Student: What are the sequences?

The target, a DUF504 domain-containing protein from Nitrososphaerota: MARKGRLEEIFSKALYADDAALYSVSYRDFENIVEVSLPEFVSLSENLQVIPQNRIVLVKKGNQILYRKHGY

The starting nanobody: QVQLQESGGGLVQPGGSLRLSCAASGFTFSIISMRWYRQAPGEEREFVAFIVIKIGLINYADSVKGRFTISRDNGKNTLYLQMNSLKPEDTAVYFCVANNFAFGYSWGQGTQVTVSS

Computed backbone of the complex, before any changes:
């Protein structure tokens, strides 16, 4: 099971079957980890096109971890 | 590709102000974030300020909070750093950095800021 497919499933459920504003995405930008809401991430990544998925290190709903990049 | 050109550095007295500019050119539509770093002689580069362009999220290093303000010009790809209440420890070469994940990180050549009596 590829991590890429798992993130796509999480995002699809969050955007279409749940309240996306309850989700956060953390991604690496140079030396910084940037945490934003899922709607903000969709906006800044141009609907998940311009930020490679391998830069995503954590996805949460509230305090529940849904995805954690191996080694993070 | 993105090219970055810093300007606005110089010599200023303690307590003074300077405004740094970073002009971006090339494929600037794809820039996701920009930031300022600084480096004093014999020291490692130090993070100063960061902005996520599209959503306007901003972070500062603790050492500059309340004194420095990062901003950008609407319609132009120019990043600014307004530096107020300058101290001798702010003396450094200041670098602008832009991130586009497809093209990677682009660095400017740096501009010298010297805070001295």

Where do they meet?

Tutor: Numbering each chain sequentially, the site covers the target's strand and loop residues from Tyr27 to Val36, helical Glu40, Ser43, Leu44 and Arg55, and nearby loops including Ile51 and Pro52. All structures and binding effects here are computed, and none is measured.

Student: The binder's Tyr105, in CDR3, packs against target Phe30 and hydrogen-bonds to its backbone. Does Tyr105Trp reduce affinity?

Tutor: Yes, predicted affinity falls sharply. No reliable pose emerges, perhaps because the larger ring fits poorly here.

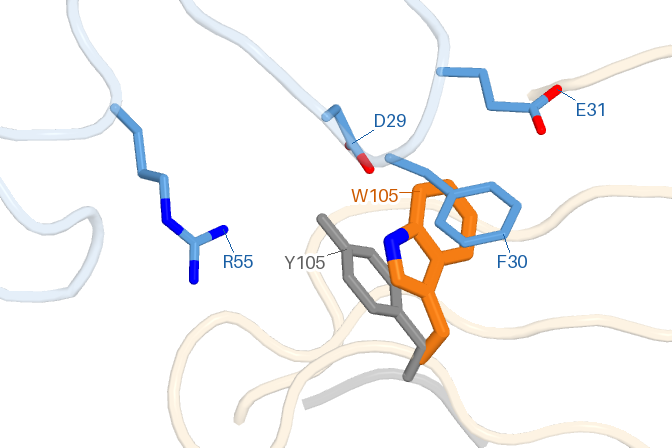
Tyr105Trp overlaid on the earlier pose near target Phe30, with the old side chain gray, the new orange and target residues blue. Here and below, any dashes link polar atoms that lie close in one sampled model; the discussion ignores those that don't recur across predictions.

Student: Binder Arg35 forms a salt bridge with target Asp29 and contacts Phe30 and Asn32. Binder Phe50 touches Asp29 and Val34, and Phe101 touches Tyr27, Asp29, Ile51, Pro52 and Arg55. How do Arg35Glu, Phe50Leu and Phe101Tyr rate together?

Tutor: They are predicted to hurt badly, leaving the pose uncertain. Glutamate could repel Asp29, though no change is isolated.

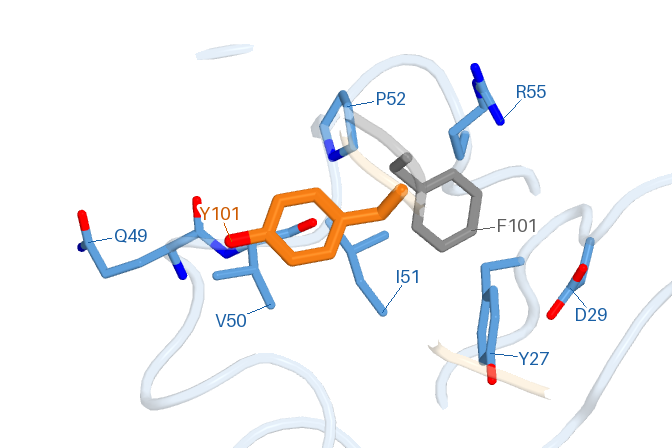
Phe101Tyr overlaid on the earlier pose near target Tyr27, Ile51 and Arg55.

Student: Ser33, in the binder's CDR1, hydrogen-bonds to target Asp29. Does Ser33Val weaken binding?

Tutor: Yes, greatly, in the model, which finds no convincing pose. Valine probably leaves the carboxylate short of a donor.

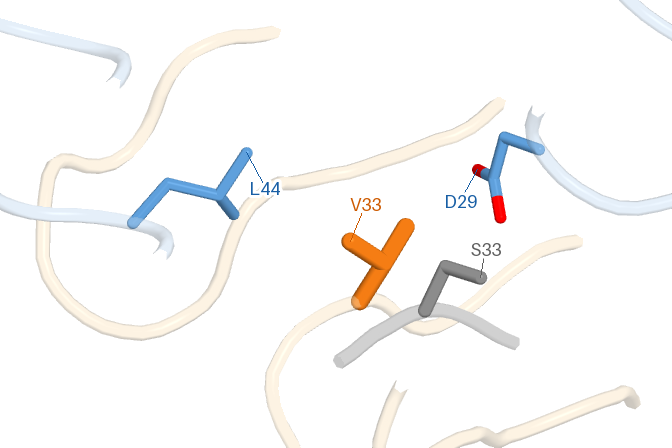
Ser33Val near target Asp29 and Leu44.

Student: Binder Tyr105 still sits against target Phe30. Would Tyr105Phe make the complex more or less stable?

Tutor: Much less stable, by prediction, with no settled pose. Only the hydroxyl goes, so its hydrogen bond probably matters in this design.

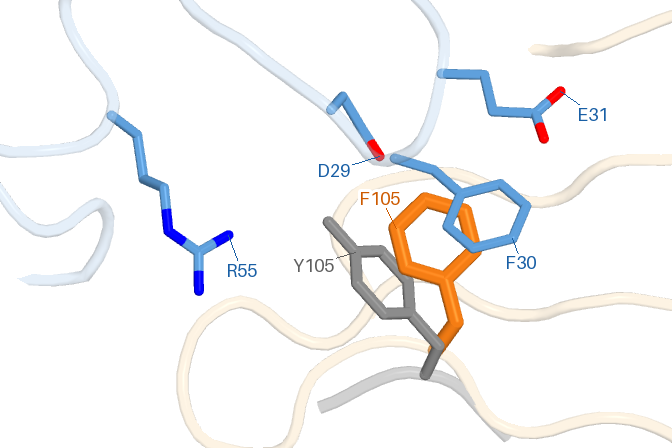
Tyr105Phe overlaid on the earlier pose near target Phe30 and Arg55.

Student: Asn99, in the binder's CDR3, also hydrogen-bonds to target Asp29. Does Asn99Arg lower affinity?

Tutor: Yes, the computed drop is large, and the pose is unresolved. Arginine complements Asp29's charge but may be too long here.

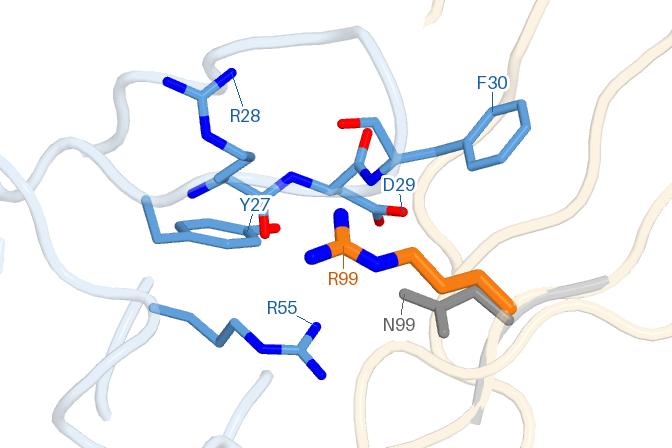
Asn99Arg overlaid on the earlier pose near target Asp29 and Arg55.

Student: Ile55, in the binder's CDR2, rests on target Glu40 and Leu44. Does Ile55Phe help or hurt?

Tutor: It is expected to hurt severely. No dependable pose remains, possibly because the ring crowds the helix.

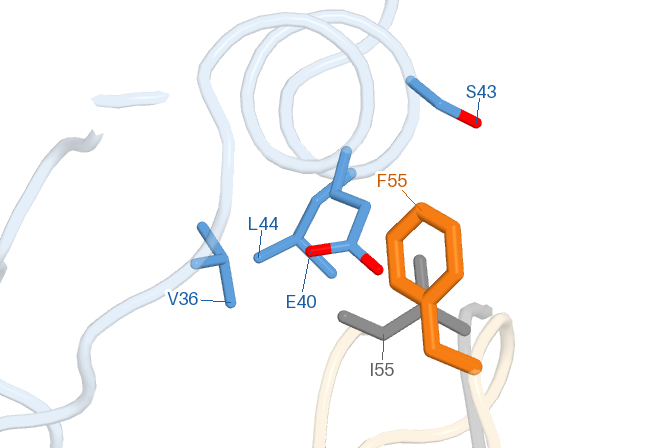
Ile55Phe near target Glu40 and Leu44.

Student: Binder Arg35 holds target Asp29, Phe30 and Asn32, while Leu57 in CDR2 grazes Glu35 and Val36. Do Arg35His and Leu57Lys weaken binding?

Tutor: No, they strengthen predicted binding, giving the best design so far. His35 keeps only a hydrogen bond to Asp29, while Lys57 packs on Val34 and bonds to Glu35's backbone. Binder Phe47 and Phe50 gain target Asn32, Phe50 leaves Asp29, and Ile55 reaches Val36. Broader contact along the strand may explain the gain, which neither change can claim alone.

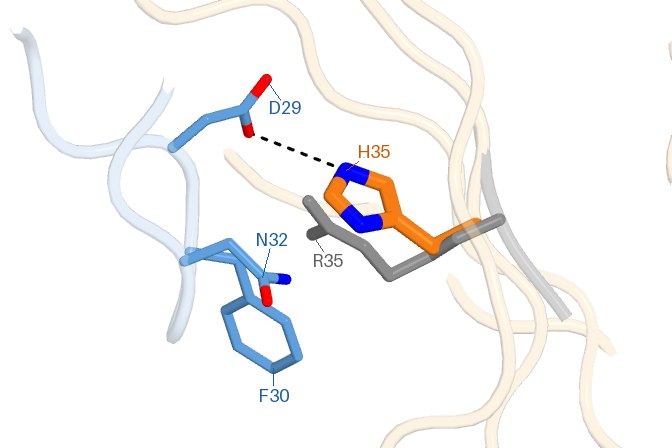
Arg35His near target Asp29, Phe30 and Asn32.

Student: Binder Phe101 spans target Tyr27, Asp29, Ile51, Pro52 and Arg55. Binder Tyr105 now hydrogen-bonds to Arg55 as well as Phe30. What do Phe101Ile and Tyr105Phe do to stability?

Tutor: The modelled complex is far less stable. Ile101 touches only Val50, and Phe105 keeps its packing but neither hydrogen bond. Both losses may contribute, despite a new bond from binder Tyr37 to target Asn32.

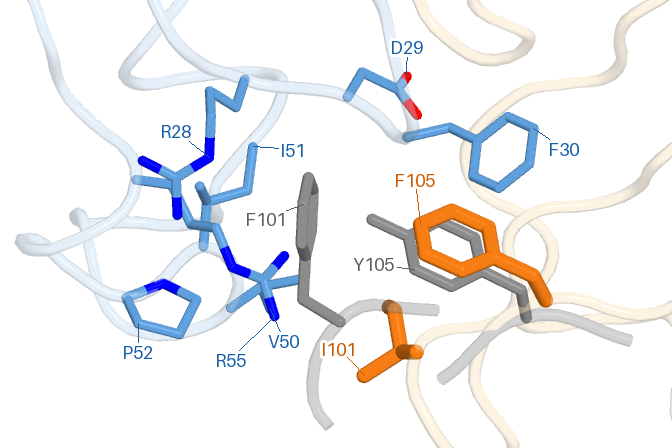
Phe101Ile and Tyr105Phe near target Phe30, Val50 and Arg55.

Student: Binder His35 bonds to target Asp29, Lys57 contacts Val34 and Glu35, and Asn100 has no steady partner. Do His35Arg, Lys57Arg and Asn100Asp reduce affinity?

Tutor: Yes, markedly, in the prediction. Without a trustworthy pose, contacts cannot explain why.

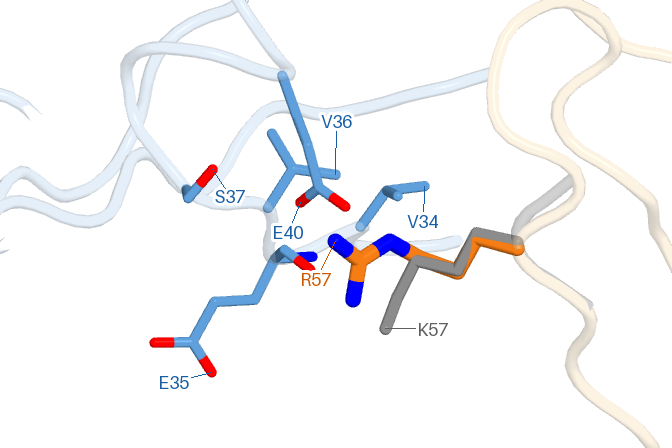
Lys57Arg overlaid on the earlier pose near target Val34, Glu35 and Val36.

Student: Binder Phe50 packs on target Asn32 and Val34, Phe101 on the patch around Ile51, and Tyr105 on Phe30. How would you rate Phe50Asn, Phe101Tyr and Tyr105Ile?

Tutor: They are predicted to help, and become the best design so far. Tyr101 hydrogen-bonds to Arg28's backbone while keeping Ile51, Pro52 and Arg55. Binder Ile105 and Val97 pack on Phe30, Asn50 only brushes Asn32, and Lys57 loses its backbone bond. Tyr101's new bond and nonpolar packing around Phe30 may outweigh the losses, including Tyr105's hydrogen bonds.

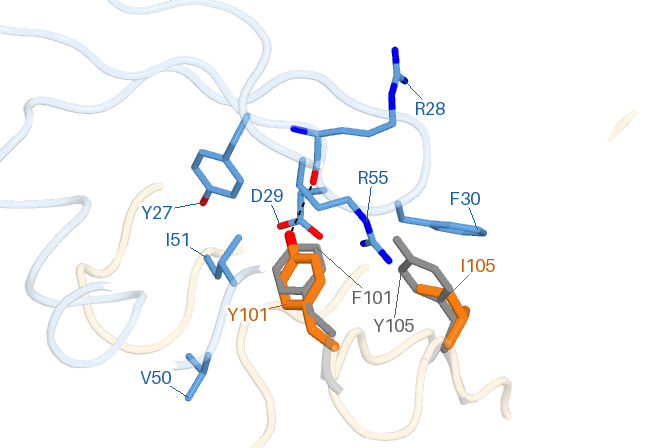
Phe101Tyr and Tyr105Ile near target Arg28, Phe30 and Arg55.

Student: Does Val97Ala weaken binding, given that the binder's Val97 touches target Phe30?

Tutor: No, predicted binding looks about the same, and Val97 stays. Alanine loses the contact, which suggests it is peripheral.

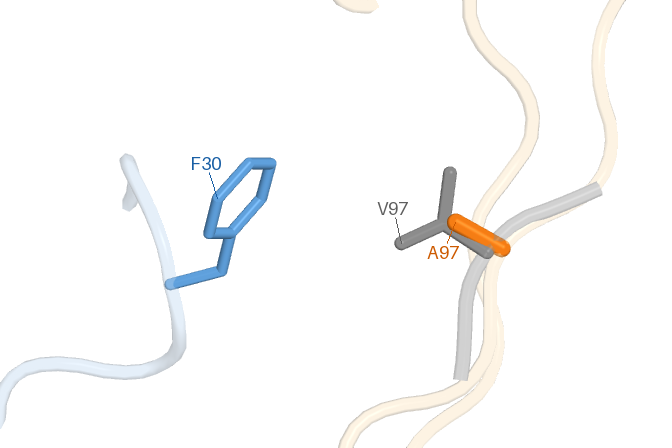
Val97Ala near target Phe30.

Student: Binder Tyr101 bonds to target Arg28, and Ile105 packs on Phe30. With Tyr101Phe and Ile105Tyr, is the complex more or less stable?

Tutor: Far less stable, as computed, and without a clear pose. These two residues gave a pose alongside the binder's Phe50, so they may depend on its support.

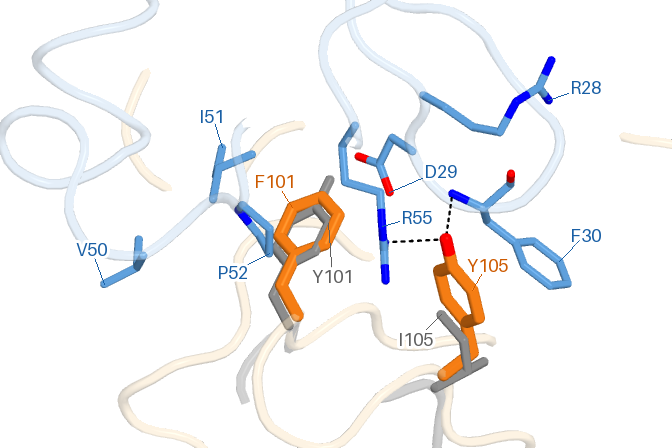
Tyr101Phe and Ile105Tyr near target Arg28, Phe30 and Arg55.

Student: Binder Asn50 hardly reaches target Asn32. Does Asn50Phe cost affinity?

Tutor: No, it raises predicted affinity, making this the best design so far. The ring again covers Asn32 and Val34, apparently outweighing a lost salt bridge between binder Arg45 and target Glu31. The earlier gain therefore probably came from Tyr101, Ile105 or both.

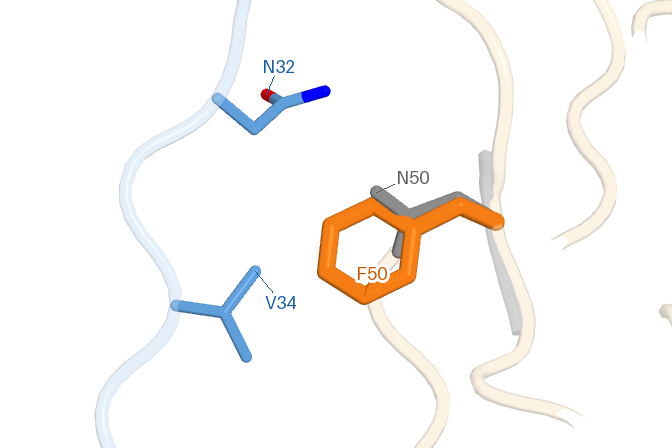
Asn50Phe near target Asn32 and Val34.

Student: Binder Val52, in CDR2, packs on target Leu44, and Asn99 bonds to Asp29. Are Val52Ile and Asn99Glu helpful, harmful or neutral?

Tutor: Very harmful, the model predicts. Ile52 shifts to Val34. Glu99 bonds to Phe30's backbone and pairs with Arg55, but puts negative charge beside Asp29. Binder Tyr101 also loses Arg28 and Ile51. Repulsion is a plausible cause, though neither change is isolated.

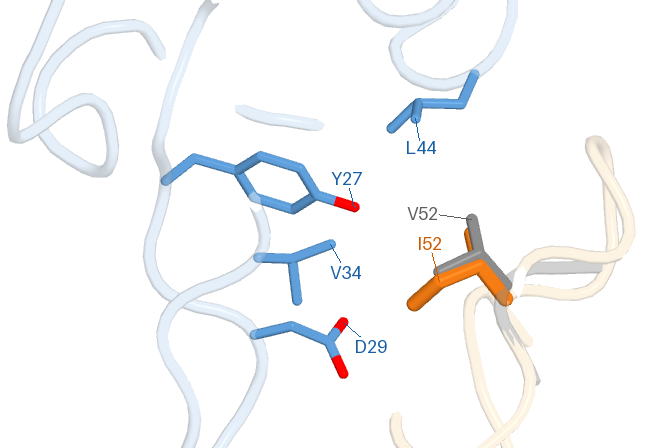
Val52Ile near target Val34 and Leu44.

Student: Binder Lys57 lies across target Val34 and Val36, and Tyr101 bonds to Arg28. Do Lys57Thr and Tyr101Phe weaken binding?

Tutor: Yes, modelled binding is weaker. Thr57 only skims Val36, and Phe101 regains Tyr27 and Asp29 but lacks the Arg28 bond. Shorter reach, the missing hydroxyl or both could be responsible.

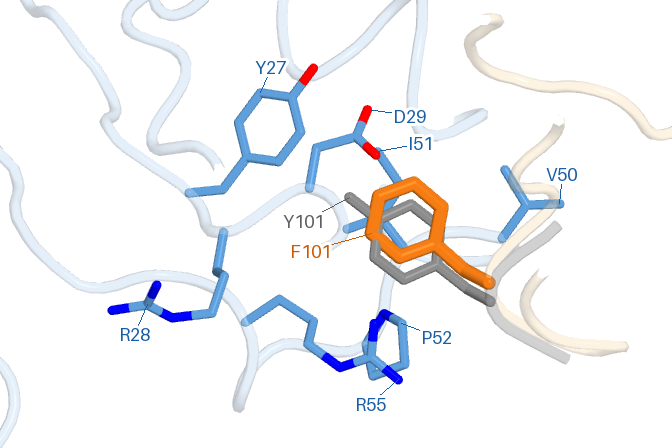
Tyr101Phe near target Tyr27, Arg28 and Asp29.

Student: Binder His35 contacts target Asp29, Lys57 the two valines, and Tyr101 Arg28. How stable is the complex with His35Arg, Lys57Arg and Tyr101Phe?

Tutor: It is predicted to be much less stable, with no credible pose. Phe101 kept a pose in the previous step, so suspicion falls on the arginine pair, shared with an earlier loss.

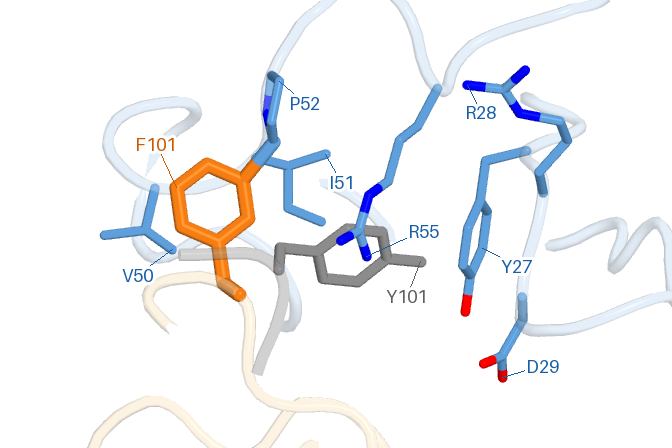
Tyr101Phe near target Arg28, Ile51 and Arg55.

Student: Binder Tyr101 bonds to target Arg28 and packs on Ile51, Pro52 and Arg55. Does Tyr101Leu reduce affinity?

Tutor: Yes, the predicted loss is large. Leucine touches only Val50, as isoleucine did, suggesting this patch needs an aromatic ring. The salt bridge from binder Arg45 to target Glu31 returns, as in other losing steps, without compensating.

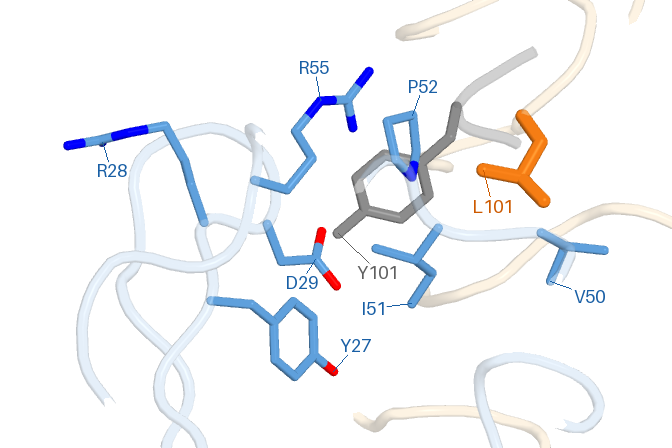
Tyr101Leu near target Val50, Ile51 and Arg55.

Student: Which design is best overall?

Tutor: The one carrying Arg35His, Leu57Lys, Phe101Tyr and Tyr105Ile, with Phe50 restored. Its predicted binding is far better than the starting design's, and its modelled interface is confident.

Its sequence: QVQLQESGGGLVQPGGSLRLSCAASGFTFSIISMHWYRQAPGEEREFVAFIVIKIGKINYADSVKGRFTISRDNGKNTLYLQMNSLKPEDTAVYFCVANNYAFGISWGQGTQVTVSS

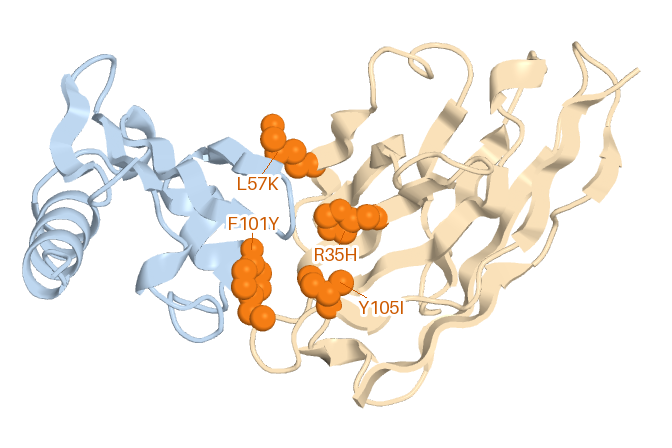
The final complex, with the target pale blue, the binder pale orange and side chains that differ from the start as orange spheres.

Student: So what does this target want from a binder?

Tutor: The predictions favor compact hydrogen-bond donors around target Asp29: the binder's Ser33, His35 and Asn99. Target Phe30 takes packing from binder Tyr37, Ile105 and Trp107, while Val97 seems optional. Binder position 101 favors an aromatic ring against target Ile51, Pro52 and Arg55, with tyrosine also bonding to Arg28's backbone.

Along the target's strand, the predictions favor binder Phe50 over Asn32 and Val34, and a long Lys57 across Val34 and Val36. At the helix, the binder retains aliphatic Val52 and Ile55 against Leu44, with Lys54 reaching Ser43 and Glu46.

They disfavor valine at binder position 33, arginine at 99, phenylalanine at 55, aliphatic residues at 101, and tryptophan or phenylalanine at 105. Acids near target Asp29 and paired arginines at binder positions 35 and 57 also look unfavorable, though these appear only alongside other changes.